# Substitutions in a minibinder against a MarR family regulator

The target is a DNA-binding transcriptional regulator of the MarR family from Pseudomonadota, possibly represented here by a single domain. The binder is a helical miniprotein of 94 residues.

Target sequence: MIKDQSWLTDASPCCATAMRKASRRLTQFYDDALAYSGIRSTQYAILAELNRRPMFPPTMQELADVMVMDRSALGHNLRPLERDGLLTLRQSNSDRRRRHVVLTQKGTEKAREAEQLWRTAQNRFVALFGEPNAAELRATLLEIAYDDRLSTLKY

Starting binder: GDEEQERLLFRVDETHNPAIAAFWPFRRAEIVANAVEAAGGRRFADARPRHRALARRLLRRFQAAKRIFMRAVRRLRRRYEEKGLPFDLEEVLQ

Predicted complex (target, then binder):
């Protein structure tokens, strides 16, 4: 009886695989909307996060934590932004091995420009899925992203 | 303007470091709290019955992180006052 259910004969009921497929689709969707800005959606998310409270520039580790990125991926995304003058890395006076990520004026302007393009993608996605559904999806995904129990489990 | 903001941020390590360190844990908790609130009008204070462990855990983390961050902000304000510098809470927290 259980073996006759279609989802039980499906090769992959994996939650991680489902999320990865959705992530690939949405990343392309938002990247396409941001193409004119010259930055990708992940880079926009970084600039927007820095612009939220510019008086509190994060260390590399603090930014990696809030973006839920490993440091290598973060560095890859920051390098073009630093090269283009949108942010700078400043050494901490108390620990010269720590660097803070500081948004520049040019970076602030780029974030505003990209926000208009991002909002178009955001509005289209919300219209497609319905506002309550999109809000519930976002809440569920962020609860997963920041659940430290998932990062500290031993097998 | 922009030159003044950049010069202030140049001083961040010496004056702002405790506030920066307190802000980012609060920001992580804030992101989740805001998303849960938007998803159905559930606020941490108004979450479905307190028997729901996840909602209660998120509320406690948010409140604890907020207290730590606000304490650091008040200390930051005192440092500005000791130096005779203007401190605008909205500009700092915007």
């Amino acid at each position: 009886m259980i073996k006759d259910q279609s989802w039980l004969t499906d090769a992959s009921p994996c939650c991680a695989t489902a999320m990865r497929k959705a992530s690939r689709r949405l990343t392309q969707f938002y990247d396409d909307a941001l193409a004119y800005s010259g930055i990708r959606s992940t880079q926009y998310a970084i600039l927007a996060e820095l612009n939220r409270r510019p008086m509190f520039p994060p260390t590399m580790q603090e930014l990696a934590d809030v973006m839920v990125m490993d440091r290598s991926a973060l560095g890859h995304n920051l390098r073009p932004l630093e090269r283009d003058g949108l942010l700078t890395l400043r050494q901490s006076n108390s620990d010269r091995r720590r660097r803070h990520v500081v948004l520049t004026q040019k970076g602030t302007e780029k974030a505003r420009e990209a926000e208009q393009l991002w909002r178009t993608a955001q509005n289209r996605f919300v219209a497609l899925f319905g506002e309550p559904n999109a809000a519930e999806l976002r809440a569920t995904l962020l609860e997963i992203a920041y659940d430290d129990r998932l990062s500290t489990l031993k097998y | 303007g922009d030159e003044e903001q950049e010069r202030l941020l140049f001083r961040v390590d010496e004056t702002h470091n405790p506030a920066i360190a307190a802000f980012w844990p609060f920001r992580r908790a804030e992101i989740v709290a805001n998303a849960v609130e938007a998803a159905g009008g559930r606020r941490f204070a108004d979450a479905r019955p307190r028997h729901r462990a996840l909602a209660r855990r998120l509320l406690r983390r948010f409140q604890a992180a907020k207290r730590i961050f606000m304490r650091a902000v008040r200390r930051l304000r005192r440092r500005y006052e000791e130096k005779g510098l203007p401190f605008d809470l909205e500009e700092v927290l915007q």

The site includes a target loop bearing M55, F56, P57 and P58, nearby helical residues such as E49, R53 and V66, and a helical stretch from A135 to D148. The binder's first helix supplies most of the starting contacts. All structures and binding effects described here are computed, and none of the binders has been made or tested. Each variant derives from the template, the best design up to that point, and is compared with it.

## F23N

Binder F23, in the first helix, rests against target R53 and F56. With asparagine in its place, the design is predicted to bind far more weakly. No reliable pose emerges, but a small polar amide probably cannot cover these side chains as an aromatic ring does. The starting design remains the template.

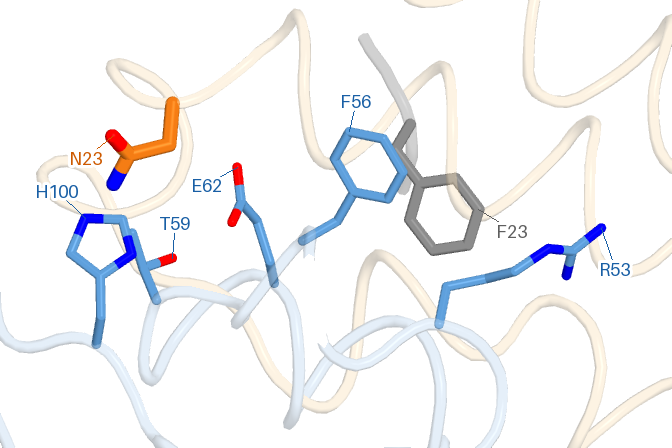
F23N is overlaid on the earlier pose near target R53 and F56, with the old side chain gray, the new one orange and target residues blue. These views use one predicted model apiece and draw its polar contacts as dashes; the text follows the consensus of the predictions, so the two can differ.

## A21N/W24I/R28G

In the first helix, A21 only grazes target E62. Binder W24 lies among target E49, P58, E62 and V66 and hydrogen-bonds to the F56 backbone, while binder R28 contacts V66 and Y146 and forms a salt bridge with D148. This variant ranks far worse and cannot be placed confidently. Losing both the indole and the arginine side chain is a plausible cause, and glycine may also weaken the helix, but the effects cannot be separated.

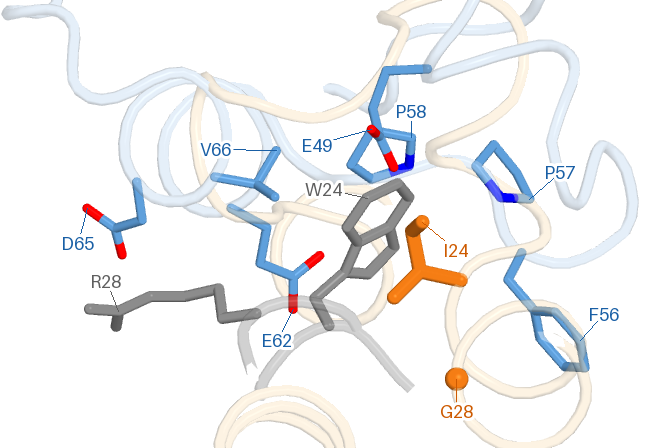
W24I and R28G are overlaid on the earlier pose beside target E49, F56, P58, E62 and V66.

## D13Y/W24F/Q94Y

Substitution of W24 here accompanies changes at binder D13, which brushes target N93, and the terminal Q94, which brushes target R52 and R53. The result is a far poorer predicted binder, with no dependable pose. Phenylalanine is aromatic but smaller than tryptophan and lacks its hydrogen-bond donor, which makes W24F the likeliest cause, though an unproven one.

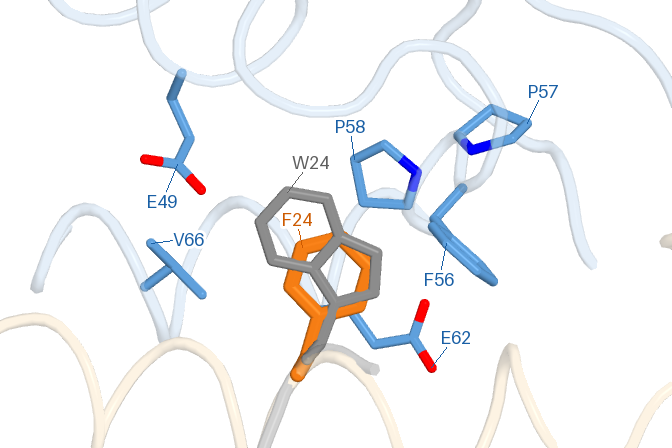
W24F is shown among target E49, F56, P58, E62 and V66.

## F23Y/K66E

Binder F23 lies against target R53 and F56, whereas K66, in the second helix, has no persistent target contact. The pair is predicted to be beneficial, and this variant becomes the template. Y23 preserves the ring's contacts and adds a hydrogen bond to R53, which, alongside F23N, suggests that the position suits an aromatic residue. E66 makes no steady contact in this model, although its reversed charge may still contribute.

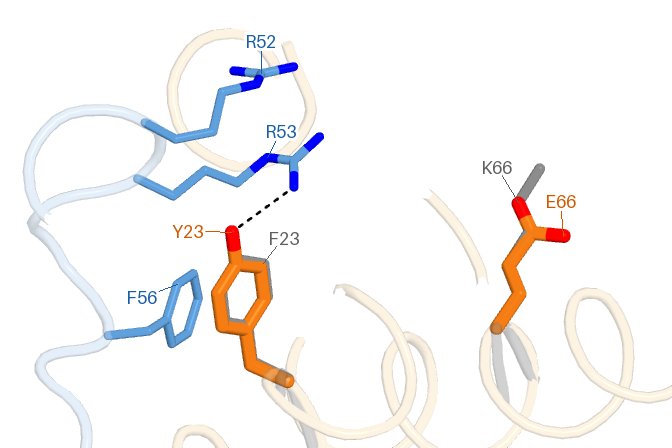
F23Y and K66E are shown with target R52, R53 and F56.

## K83R

K83, in the binder's second helix, does not consistently reach the target. Exchanging it for arginine is predicted to be neutral, and the template is kept. R83 also stays free of the target, so a change that conserves charge presumably matters little. Elsewhere, binder R28 trades its contact with target V66 for a hydrogen bond to the Y146 backbone.

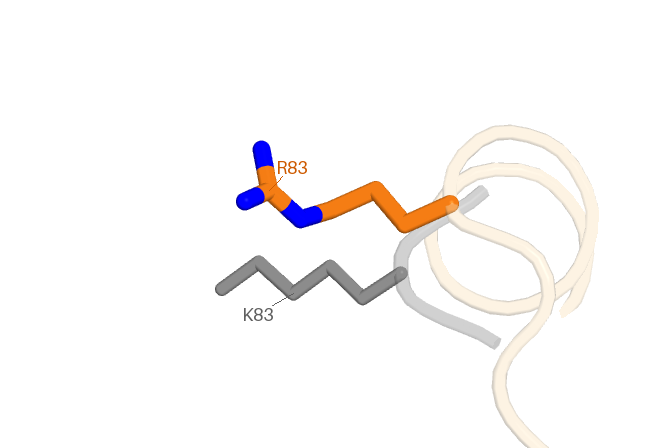
K83R is shown with no target residue near enough to draw.

## R11Y/N17W/I31F

Along the first helix, R11 grazes target P57, N17 hydrogen-bonds to target S92 and S94, and I31 sits against target L142 and Y146. With aromatic residues at all three positions, the variant is predicted to bind far worse. Its placement is uncertain, so new contacts cannot be assigned. Crowding by the rings or loss of the asparagine's hydrogen bonds could be responsible.

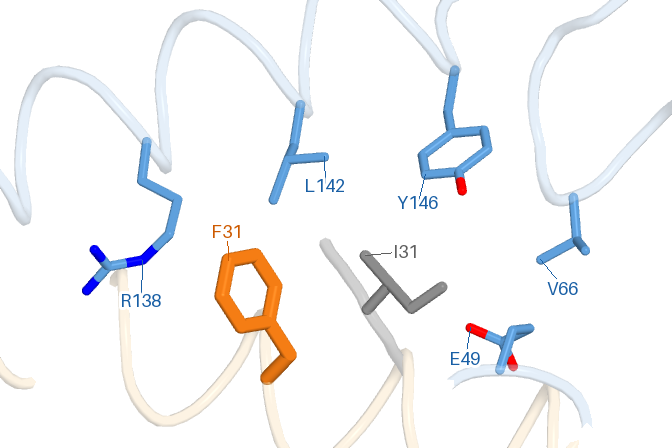
I31F is overlaid on the earlier pose near target E49, V66, L142 and Y146.

## L8D/P49R

Neither L8 in the binder's first helix nor P49 in its second holds a steady target contact. The variant ranks about level with the template and is not adopted. The new residues also stay off the target, but the pose shifts: binder F44 meets target E136 and A139, binder R50 pairs with E143, and Y23 loses its hydrogen bond to R53. These gains and losses may offset each other.

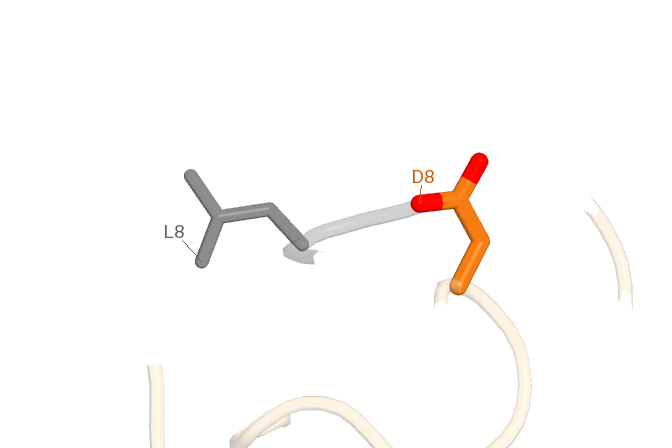
L8D is shown with the old binder overlaid on the new pose and no target residue within drawing range.

## A55L

Binder A55, in the second helix, lacks a lasting contact with the target. The leucine variant is predicted to bind about as well as the template, which is retained. The larger side chain finds no steady partner either, suggesting that its extra hydrophobic surface goes unused at the interface.

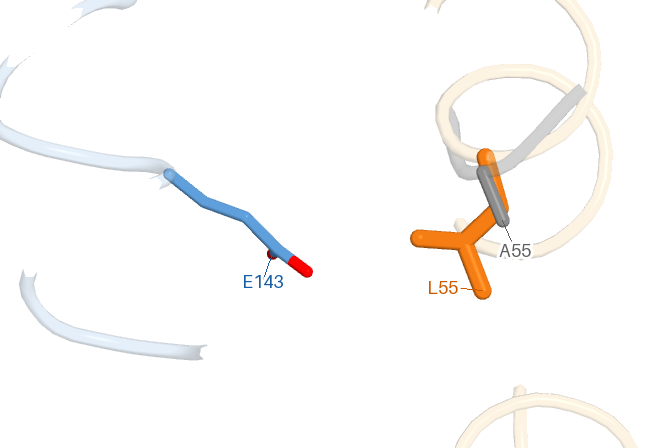
A55L is shown with target E143.

## I31Y

Binder I31 supplies a branched aliphatic contact to target L142 and Y146. Tyrosine here makes the design a far poorer predicted binder. Y31 keeps Y146 and hydrogen-bonds to target E49, but it leaves L142, and the pose shifts so that binder V12 and I20 lose target H100. An aromatic ring seems too bulky for this position, a reading that also fits the variant containing I31F.

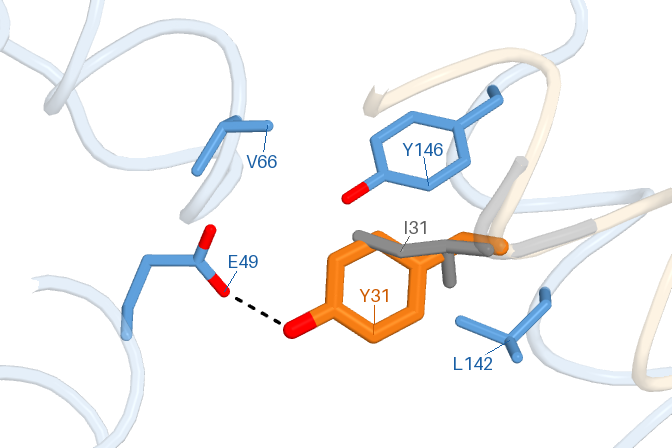
I31Y is shown among target E49, V66, L142 and Y146.

## D13E/R28Y

Binder D13 makes only glancing contact with target N93, while R28 lies along target V66 and Y146 and pairs with D148. The double substitution ranks far worse and yields no trustworthy pose. Tyrosine cannot replace the salt bridge, nor could glycine earlier, so a positive charge at position 28 may matter. Neither variant changes that residue alone, however.

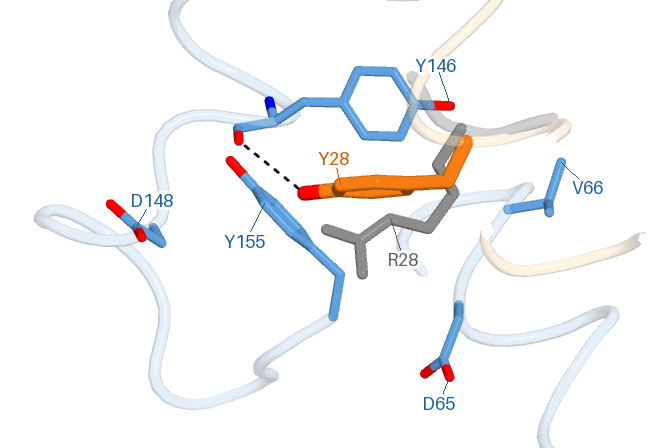
R28Y is shown near target D65, V66, Y146 and D148.

## E30L/A35I/F69Y

In the first helix, E30 forms a salt bridge with target R53 and A35 touches target A139; in the second, F69 rests on target F56. This variant is predicted to bind more tightly and becomes the template. L30 has no steady contact, I35 reaches target L142, E143 and Y146, and Y69 only brushes M55. The pose shifts, bringing binder F10 against target S94 and D13 into a hydrogen bond with S92, while the Y23 hydrogen bond disappears. Closer engagement of this serine-bearing loop may explain the gain, but this comparison alone credits no single substitution.

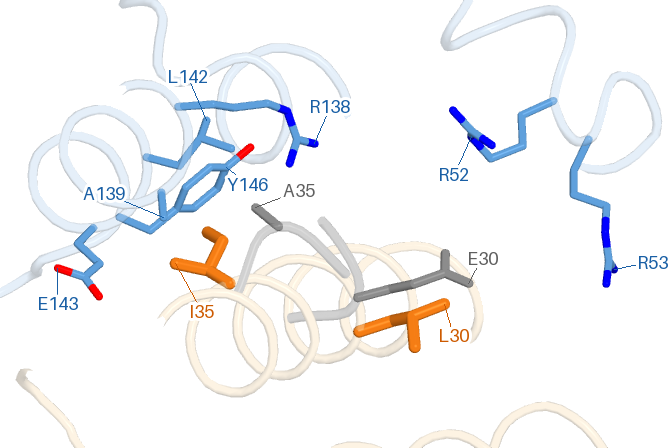
A35I and E30L are shown with target R53, A139, L142, E143 and Y146.

## R27V

Binder R27, in the first helix, forms a salt bridge with target E49 and lies against R52 despite their like charges. Valine is predicted to be deleterious. It scarcely reaches target E49 and V66, although binder E14 gains a backbone hydrogen bond to S94. The arginine's reach and ion pair apparently outweigh any repulsion from R52.

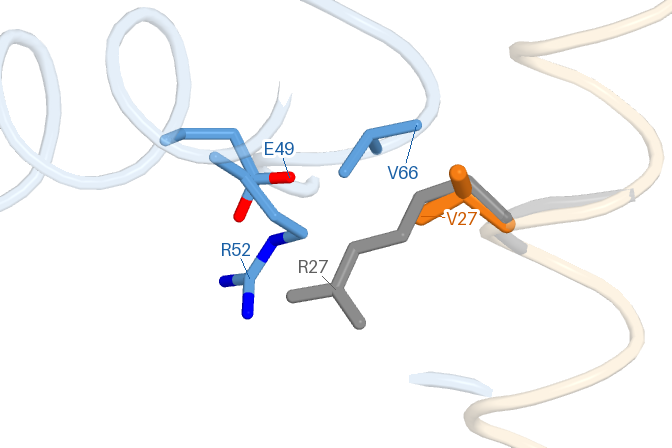
R27V is shown beside target E49, R52 and V66.

## N17H/R42S

Binder N17 hydrogen-bonds to target S92 and S94 and touches R98, while R42, in a binder loop, pairs with target E136. The variant is predicted to bind worse. H17 bonds to S92 and H100 but no longer to S94, S42 bonds to target E143, and binder D13 loses its packing against S92. Either the disturbed loop contacts or the missing salt bridge could account for the decline.

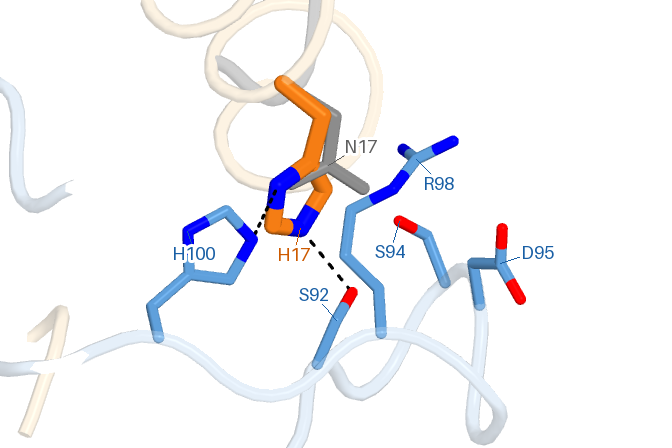
N17H is shown with target S92, S94, R98 and H100.

## N17Y/L89M

N17, the partner of target S92, S94 and R98, now changes together with L89, which contacts target M55 from the third helix. The result is a poorer predicted binder. Y17 rests on target H100 without the serine hydrogen bonds, and M89 hardly reaches M55. A compact amide probably fits this polar loop better than a ring, although the weakened M55 contact may share the responsibility.

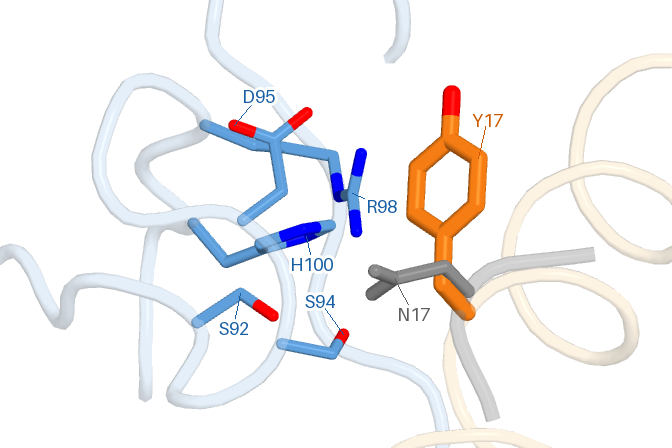
N17Y is shown against target S92, S94, R98 and H100.

## Y69F

Binder Y69 only skims target M55, and this substitution restores the starting phenylalanine. The variant ranks far worse, so tyrosine stays. F69 returns to target F56 and the pose shifts, with binder F10 losing S94 and D13 losing S92, despite new contacts to target M55, R90 and N93. The hydroxyl thus appears to favor the template's pose, although its direct contacts do not explain how.

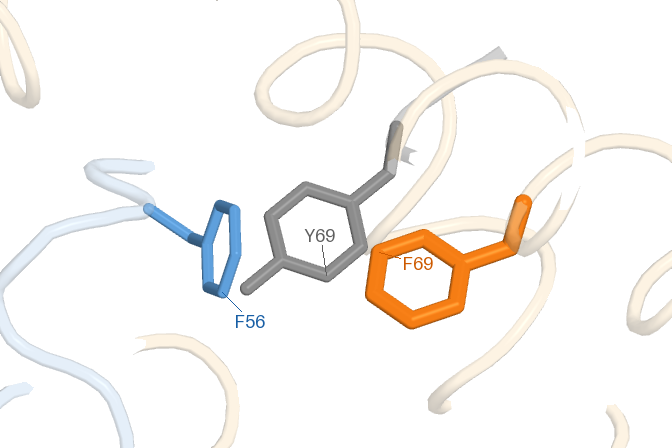
Y69F is shown near target F56, with the old binder overlaid on the new pose.

## D13E/N17R/I20S

In the template, binder D13 and N17 hydrogen-bond to target S92 and S94, and D13 also bonds to the backbone of N93 and S94. Binder I20 nestles against target F56, P57 and H100. The triple variant is predicted to bind much more weakly. E13 has no stable contact, R17 just grazes S94, and S20 retains only F56. The longer polar residues probably miss the loop's hydrogen-bonding geometry while serine gives up hydrophobic packing, but their shares are unknown.

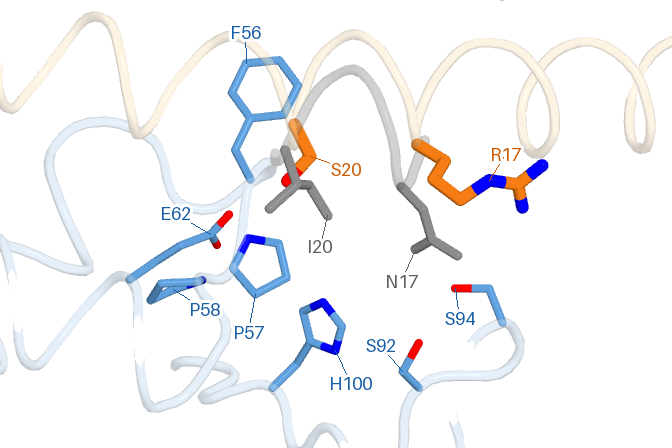
I20S and N17R are shown with target F56, P57, S92, S94 and H100.

## I35A

Binder I35 contacts target L142, E143 and Y146. Restoring the starting alanine gives a better predicted binder, which becomes the template. A35 settles on target A139, binder I31 and V32 gain L142, and R27 packs against E49, although R43 loses a salt bridge with E143. The smaller side chain seems to let its neighbors approach more closely, suggesting that the earlier triple substitution improved in spite of A35I.

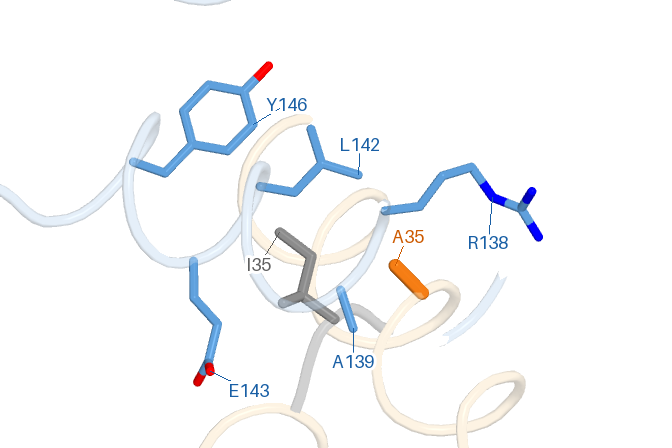
I35A is shown near target A139, L142, E143 and Y146.

## The F23Y/E30L/K66E/F69Y design

The best design overall carries these four substitutions and ranks far better than the starting binder.

Final binder: GDEEQERLLFRVDETHNPAIAAYWPFRRALIVANAVEAAGGRRFADARPRHRALARRLLRRFQAAERIYMRAVRRLRRRYEEKGLPFDLEEVLQ

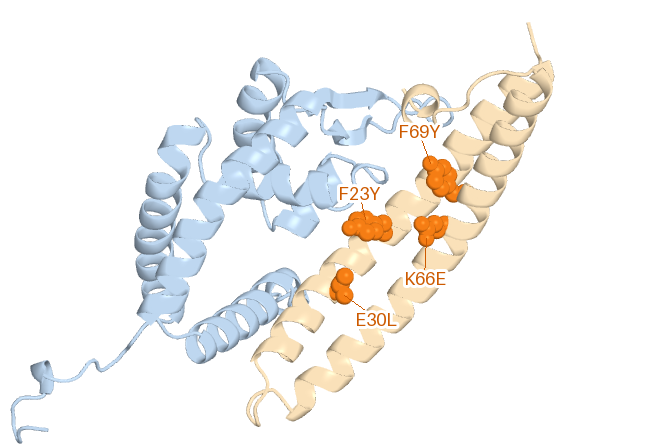
The final complex is shown with the target pale blue, the binder pale orange and the side chains that differ from the start as orange spheres.

The predictions favor a first helix that matches each part of the site in turn. Around target F56, they favor hydrophobic I20, an aromatic residue at 23, and W24 with its hydrogen bond to the target backbone. Short polar side chains at binder 13 and 17 suit target S92 and S94, while arginines at 27 and 28 reach target E49 and D148. Against the target helix bearing A139, L142 and Y146, the preference is for aliphatic I31 and a small residue at 35. Single substitutions support the conclusions for positions 23, 27, 31 and 35; the others rest on combined changes and modelled contacts.

In the second helix, tyrosine is strongly preferred to phenylalanine at 69, apparently through its effect on the pose. Binder E66 pairs with target R53 in the final model, but neither its contribution nor that of L30 is isolated. The predictions argue against an aromatic ring at 31, extra bulk at 35, shortening the side chains at 23 or 27 and, less certainly, replacing W24, R28 or the polar residues that hold the target's serine-bearing loop.